# Nanobody variants against a halobacterial SWIM-type domain-containing protein

The target, a SWIM-type domain-containing protein from Halobacteria (possibly a single domain of it): MPEANPVEQWQAALEEAGELTPELVEQITGVHGDRGVRAIEAVGEGRVKAYQDFTIVVGYEDEYIVEAEGCTCKDSEYNLDDDDPTEQCWHVLAVAIARRVGHVDYHDMWYSEVRELL

The starting nanobody: EVQLVESGGGLVQPGGSLRLSCAASGFFIFSVYQIGWVRRAPGKGEELVARALPILGSTSYADSVKGRFTISADISKNTAYLQMNSLRVEDTAVYYCARLFDNRAHGGWDYEYWGQGTLVTVSS

The two are predicted to dock like this:
């Protein structure tokens, strides 16, 4: 009998609940540590933003594109073990959480247009 | 329907205290959402004086109120509070409770939902 890995377990529980609870926060941070805390903070601050072309996570100094569970950040490039499903950067975690709780900041425009205005 | 209802404002002398309440309905306050207290005074812009992410227990404060104001929340009442101590005349404002977004691309915060406000007057 295949058992869901810890990431699949909390993602399923979150999808069923449709919102974060203290128990889910403990579960997510238990699996992901500081990356989990950072991800939850980002979702709560509205830093997961969806445009017509990209989903973006706003960091302190930079913005990061997150596509298909992948991320353009250095943590994803250098520090993650592809064979360990619990090793995801906090930007990917933030998108996964935001989508399941319905807290994505949607913009009806192209991200390239936003970058031109900055 | 999401609603935020502020109460607890009034007239108080300098050095006094007030506790503002923000009753939330239509969402669970100990969830992913960030709650803040924003004030507006005549001739001044908006100032975010306190914010919290209750699910993580995180708080932050504007420099103008640090050490004097405390934001908190009560899960059983689905209510946030702003305890205001050592009040000064410059704290006179209408205080709003808001559900917040970070809009760093444009600088500052967006208010997703906010209440009608409660007036705090600090005067002799």
């Amino acid at each position: 009998m295949p058992e869901a890995n810890p990431v699949e377990q909390w993602q399923a529980a979150l999808e069923e609940a449709g919102e974060l609870t203290p128990e889910l926060v403990e579960q997510i941070t238990g699996v992901h540590g500081d990356r989990g805390v950072r991800a939850i903070e980002a979702v709560g601050e509205g830093r997961v933003k969806a445009y017509q072309d990209f989903t973006i996570v706003v960091g302190y100094e930079d913005e990061y594109i997150v596509e298909a569970e992948g991320c353009t950040c250095k943590d994803s490039e250098y520090n993650l073990d592809d064979d360990d499903p619990t090793e995801q950067c906090w930007h990917v975690l933030a998108v996964a959480i935001a989508r399941r709780v319905g807290h994505v900041d949607y913009h009806d425009m192209w991200y390239s247009e936003v970058r031109e205005l900055l | 329907e999401v609603q935020l209802v502020e109460s607890g404002g009034g007239l108080v002398q300098p050095g006094g205290s007030l506790r503002l309440s923000c009753a939330a309905s239509g969402f669970f306050i100990f969830s992913v959402y960030q709650i803040g207290w924003v004030r507006r005074a005549p001739g001044k812009g908006e100032e975010l004086v306190a914010r919290a992410l209750p699910i993580l227990g995180s708080t932050s404060y504007a420099d103008s109120v640090k050490g004097r104001f405390t934001i908190s929340a009560d899960i059983s009442k689905n209510t946030a509070y702003l305890q205001m101590n050592s009040l000064r005349v410059e704290d006179t404002a209408v205080y709003y409770c808001a559900r917040l977004f970070d809009n760093r691309a444009h600088g500052g915060w967006d208010y997703e939902y906010w209440g009608q406000g409660t007036l705090v007057t600090v005067s002799s």

The site centred on the target's helical residues I40 to E45, with L20 to V25, G46 to K49, H103 and D105 nearby. The nanobody met this mixed hydrophobic and charged surface with all three binding loops, CDR1 to CDR3. Its residues are numbered sequentially, not by an antibody scheme. All structures and binding outcomes here were computed, and none was measured.

## Round 1: E112D

The first replacement shortened the binder's E112, a CDR3 residue that only grazed target H103. It was predicted to weaken binding. No reliable pose emerged, and so marginal a contact does not explain the loss. The starting design remained the baseline.

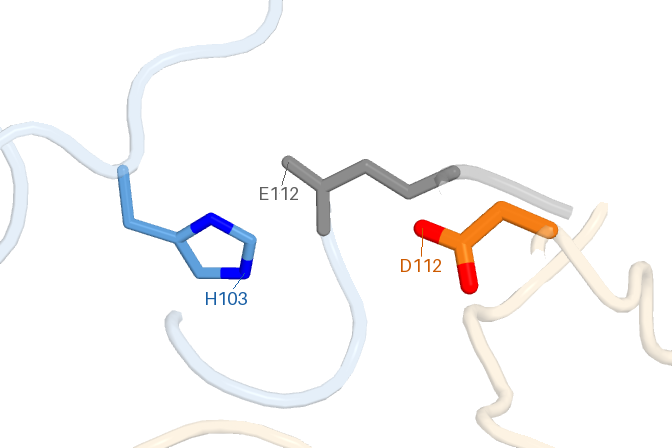
E112D near target H103, with the old side chain gray, the new one orange and target residues blue. Throughout, dashed lines are the polar contacts of just the one model drawn; the discussion ignores those that don't recur across predictions.

## Round 2: V32R

In CDR1, V32 rested against target L20, V43 and H103. With arginine in its place, predicted affinity fell. The variant could not be placed with confidence, but a long, charged side chain probably suited this compact, largely hydrophobic spot poorly. Valine stayed.

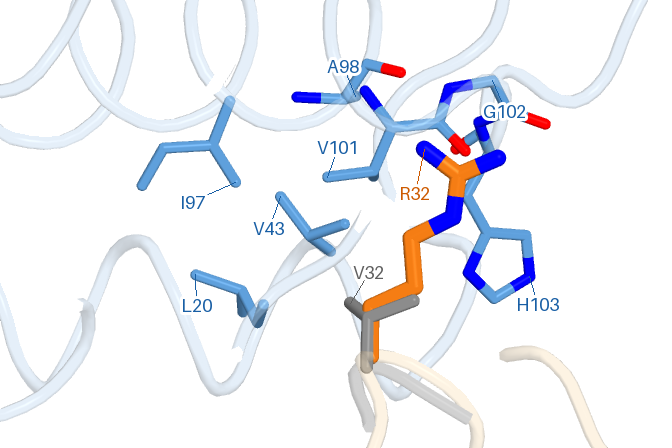
V32R laid onto the earlier design's pose, with target residues including L20, V43, V101 and H103.

## Round 3: L53H

Histidine replaced L53, which lay against target E41 from CDR2. The change was expected to hurt and was dropped. The resulting pose was uncertain, though a rigid ring may have been awkward to fit so close to the helix.

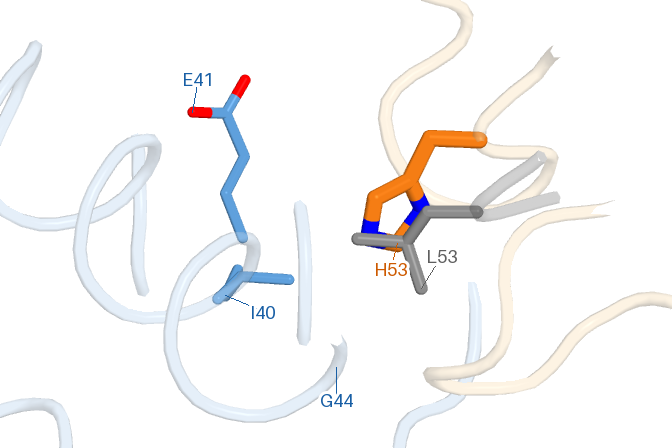
L53H beside target I40, E41 and G44.

## Round 4: R51Y

R51, also in CDR2, formed a salt bridge with target E45. Tyrosine here was predicted to diminish binding, so arginine was retained. There was no dependable structure to inspect, but removing the glutamate's positive partner was the likely cost.

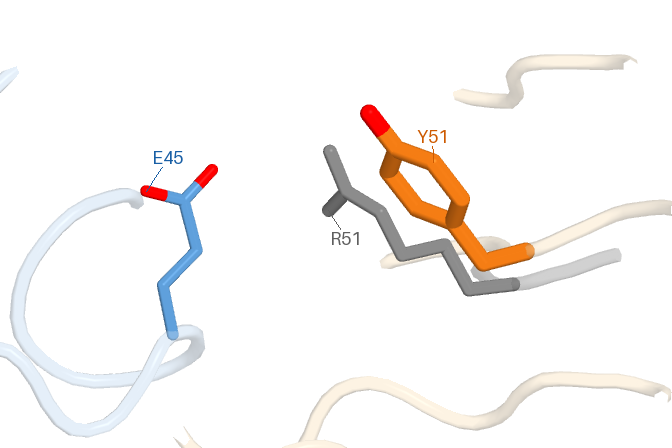
R51Y with target E45.

## Round 5: F101D

The ring of F101 in CDR3 contacted target G46, H103 and D105. Exchanging it for aspartate was predicted to be harmful, and the baseline stood. The binding mode was unresolved; plausibly, the replacement gave up packing while bringing a negative charge near D105.

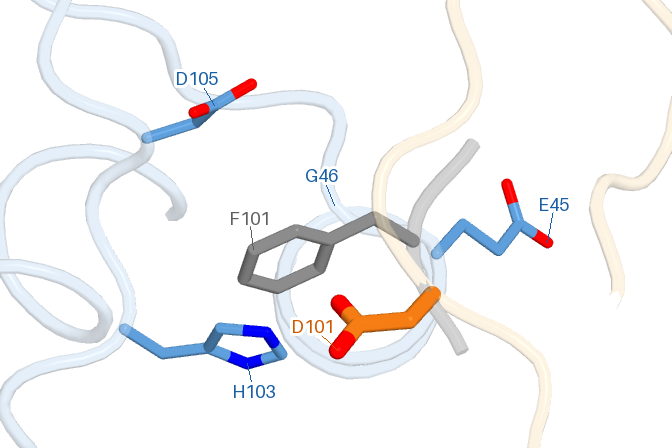
F101D among target E45, G46, H103 and D105.

## Round 6: F101R

The same phenylalanine, lying on target G46, H103 and D105, next became arginine. Predicted affinity rose sharply, and this variant became the baseline.

R101 packed against target D105 and formed a salt bridge with it. Its CDR3 neighbours changed partners too. Binder D102 lost its unfavourable closeness to the charge of target E45 and paired with target K49, while binder R104 traded its salt bridge to E45 for one to target E63 and leaned on K49. Better charge matching across the loop probably accounted for the gain.

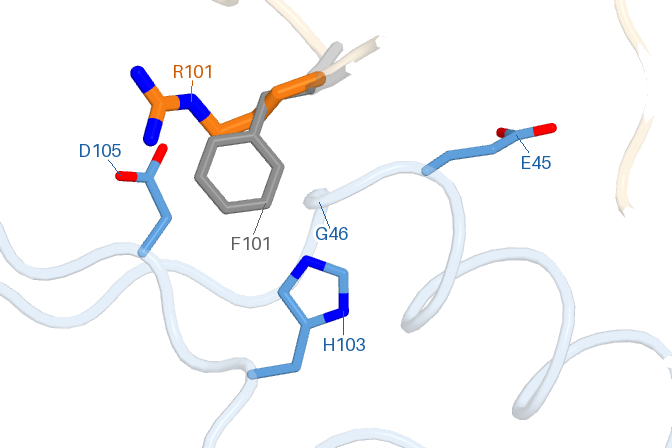
F101R among target E45, G46, H103 and D105.

## Round 7: D102Y

Binder D102 now touched target R47 and used its backbone to hydrogen-bond with target E45 and K49, besides its salt bridge to K49. Tyrosine was predicted to weaken binding greatly and was not kept. No trustworthy pose resulted. Losing the charge pair while adding bulk may have unsettled the loop.

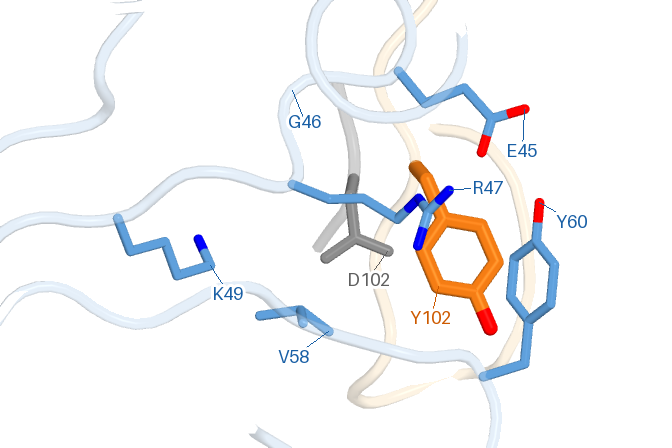
D102Y with target residues including E45, R47, K49 and Y60.

## Round 8: S31Q

S31 in CDR1, which just brushed target E19 and L20, was lengthened to glutamine. This was expected to hurt, and serine stayed. Q31 nevertheless lay against E19 and hydrogen-bonded to the L20 backbone, while binder Q34 and L53 gained packing on target E45 and I40, respectively. These added contacts leave the outcome unexplained.

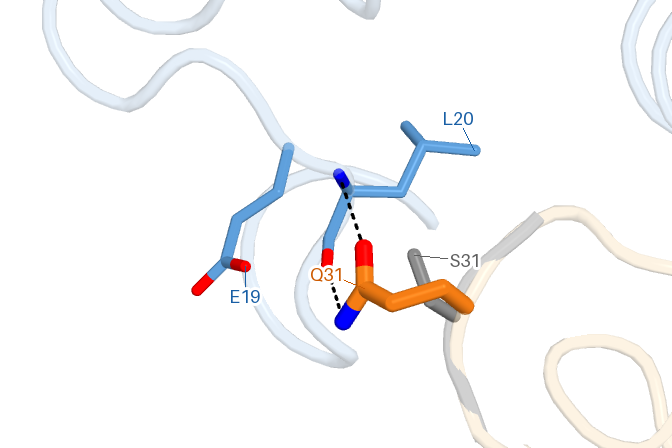
S31Q beside target E19 and L20.

## Round 9: F28N

Asparagine replaced F28, a CDR1 residue in glancing contact with target E19. The replacement was predicted to strengthen binding and joined R101 in the baseline. N28 itself was no more engaged, but binder I55 now reached target L20, and binder D102 reached target V58. Any benefit was probably indirect, perhaps through how the loops settled.

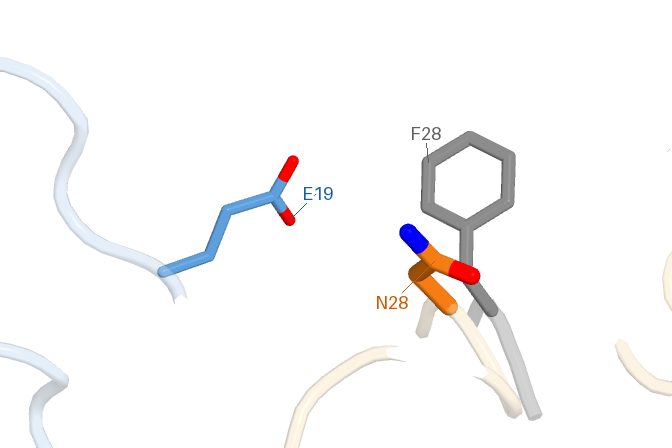
F28N near target E19.

## Round 10: R101S

Binder R101, with its packing and salt bridge to target D105, was cut back to serine. Predicted affinity fell steeply, so arginine remained. Although the pose was unreliable, the result fitted the earlier aspartate and phenylalanine comparisons: this position seemed to need reach and positive charge.

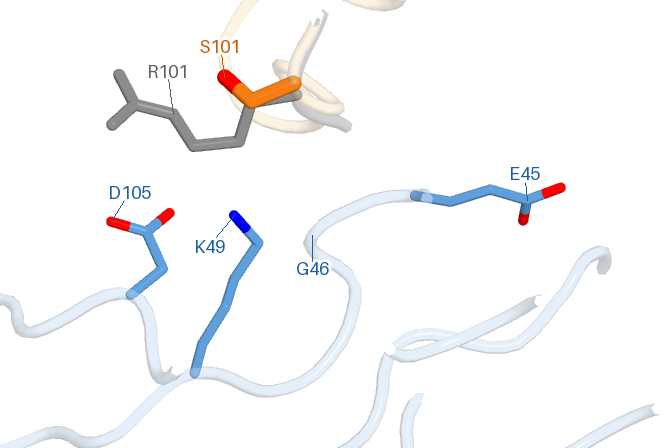
R101S with target E45, G46, K49 and D105.

## Round 11: S31N

Binder S31, still at the fringe of target E19 and L20, became asparagine. The change was predicted to be harmless but no real help, and the baseline kept serine. N31 hydrogen-bonded to E19 and the L20 backbone. Meanwhile, binder I55 lost contact with L20 and binder H106 lost a hydrogen bond to the target's Y60 backbone. As with glutamine, extra local contacts brought no advantage.

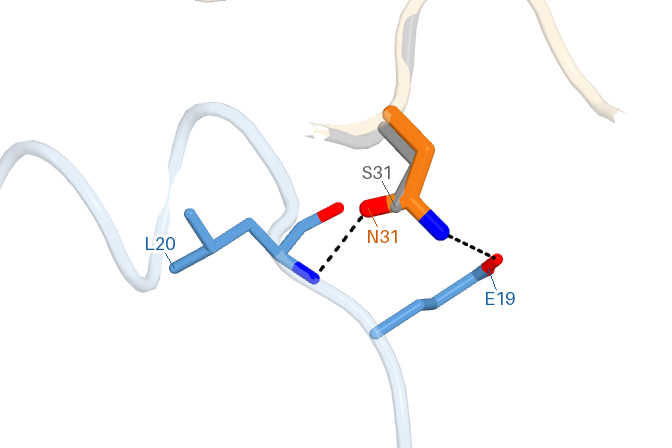
S31N beside target E19 and L20.

## Round 12: Q34T

Q34 in CDR1 only skimmed target G44 and E45. Threonine there was predicted to boost binding and was carried forward. T34 hydrogen-bonded to the G44 backbone through both its own backbone and its side chain, although binder V32 lost its packing against target H103. The shorter residue probably allowed a closer approach to the helix, where glycine leaves the main chain accessible.

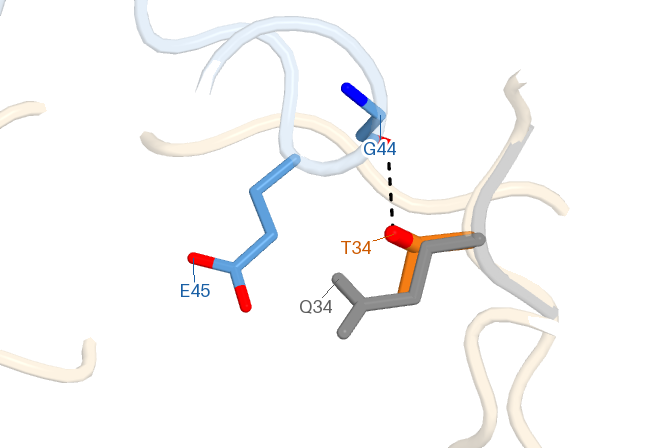
Q34T with target G44 and E45.

## Round 13: D102F

Phenylalanine took the place of binder D102, which contacted target E45 and R47 and was salt-bridged to target K49. It was predicted to diminish binding and was set aside. F102 preserved the backbone hydrogen bonds and spread over target R47, V58 and Y60, but the salt bridge was gone and binder R104 no longer leaned on K49. Taken with the tyrosine result, this suggested that aromatic packing could not make up for the charge.

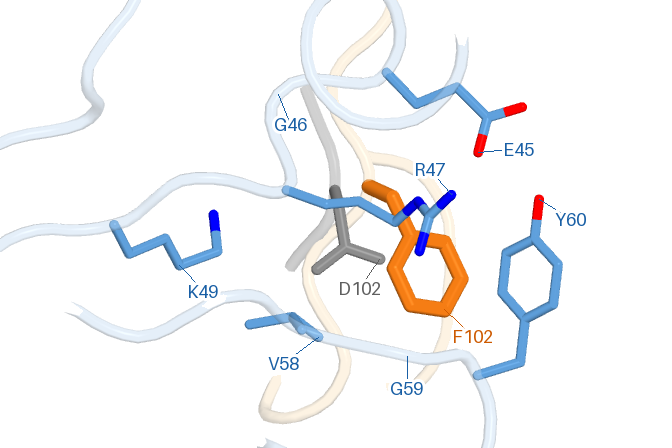
D102F with target residues including R47, K49, V58 and Y60.

## Round 14: V32P

Binder V32 sat against target L20 and V43, its backbone hydrogen-bonded to target H103. With proline, predicted affinity was essentially unchanged, and the baseline kept valine. P32 retained that bond and packed against target L20, G44 and H103. Binder Y33 gained a hydrogen bond to H103, while binder D102 lost its salt bridge. Unlike arginine, proline is compact and nonpolar, which may be why it was tolerated.

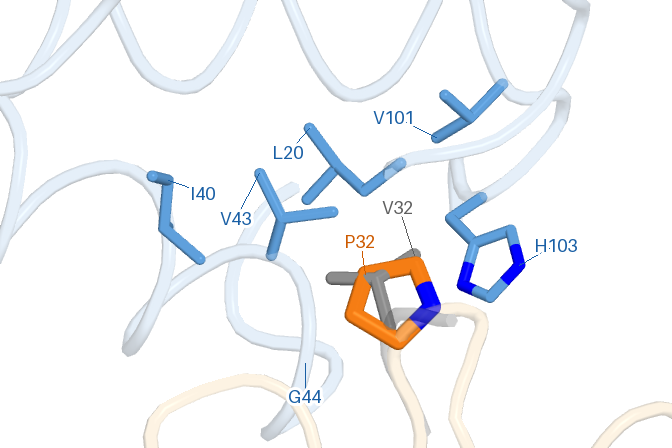
V32P with target residues including L20, V43, G44 and H103.

## Round 15: L53N

Binder L53, by now resting on target E41 and G44, was changed to asparagine. Predicted binding held about level, and leucine stayed. N53 hardly engaged the helix. Binder T34 gained contacts with target E45, binder V32 exchanged its hydrogen bond to target H103 for packing, and binder D102 lost its salt bridge. Leucine's packing thus seemed dispensable, and histidine's difficulty may have been its shape.

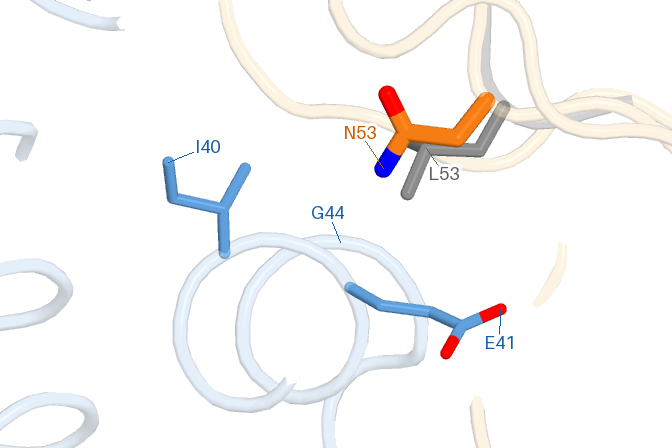
L53N beside target I40, E41 and G44.

## The design with F28N, Q34T and F101R

The best design of the series: EVQLVESGGGLVQPGGSLRLSCAASGFNIFSVYTIGWVRRAPGKGEELVARALPILGSTSYADSVKGRFTISADISKNTAYLQMNSLRVEDTAVYYCARLRDNRAHGGWDYEYWGQGTLVTVSS

It had a confidently modelled interface and was predicted to bind far better than the start.

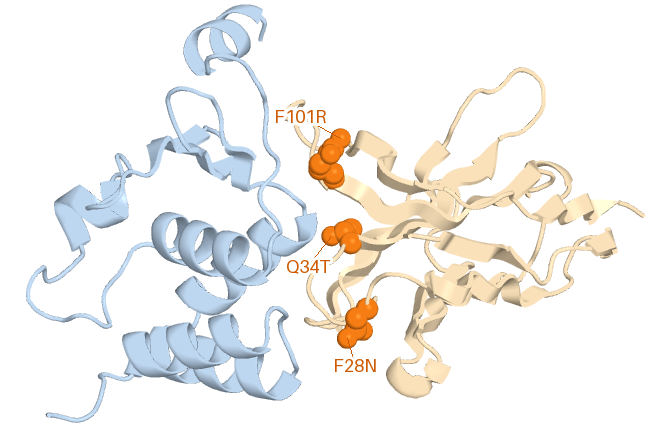
The whole final complex, with the target pale blue, the binder pale orange and the side chains that differ from the start as orange spheres.

Above all, the predictions favoured matched charges: binder R101 against target D105, supported by D102 against target K49 and R51 against target E45. Binder R104 also paired with target E63, though it was never varied. In CDR1 they favoured a compact nonpolar residue at 32, threonine at 34 to meet the target's G44 backbone, and asparagine over phenylalanine at 28. Binder I55 and L56, also unvaried, supplied hydrophobic packing around target L20 to V25 and I40, while position 53 accepted leucine or asparagine.

The binder replacements to avoid, on these predictions, were aspartate or serine at 101, aromatics at 102, tyrosine at 51, arginine at 32 and histidine at 53. Even peripheral changes such as E112D and S31Q were expected to hurt, and added contacts alone were a poor guide to predicted affinity.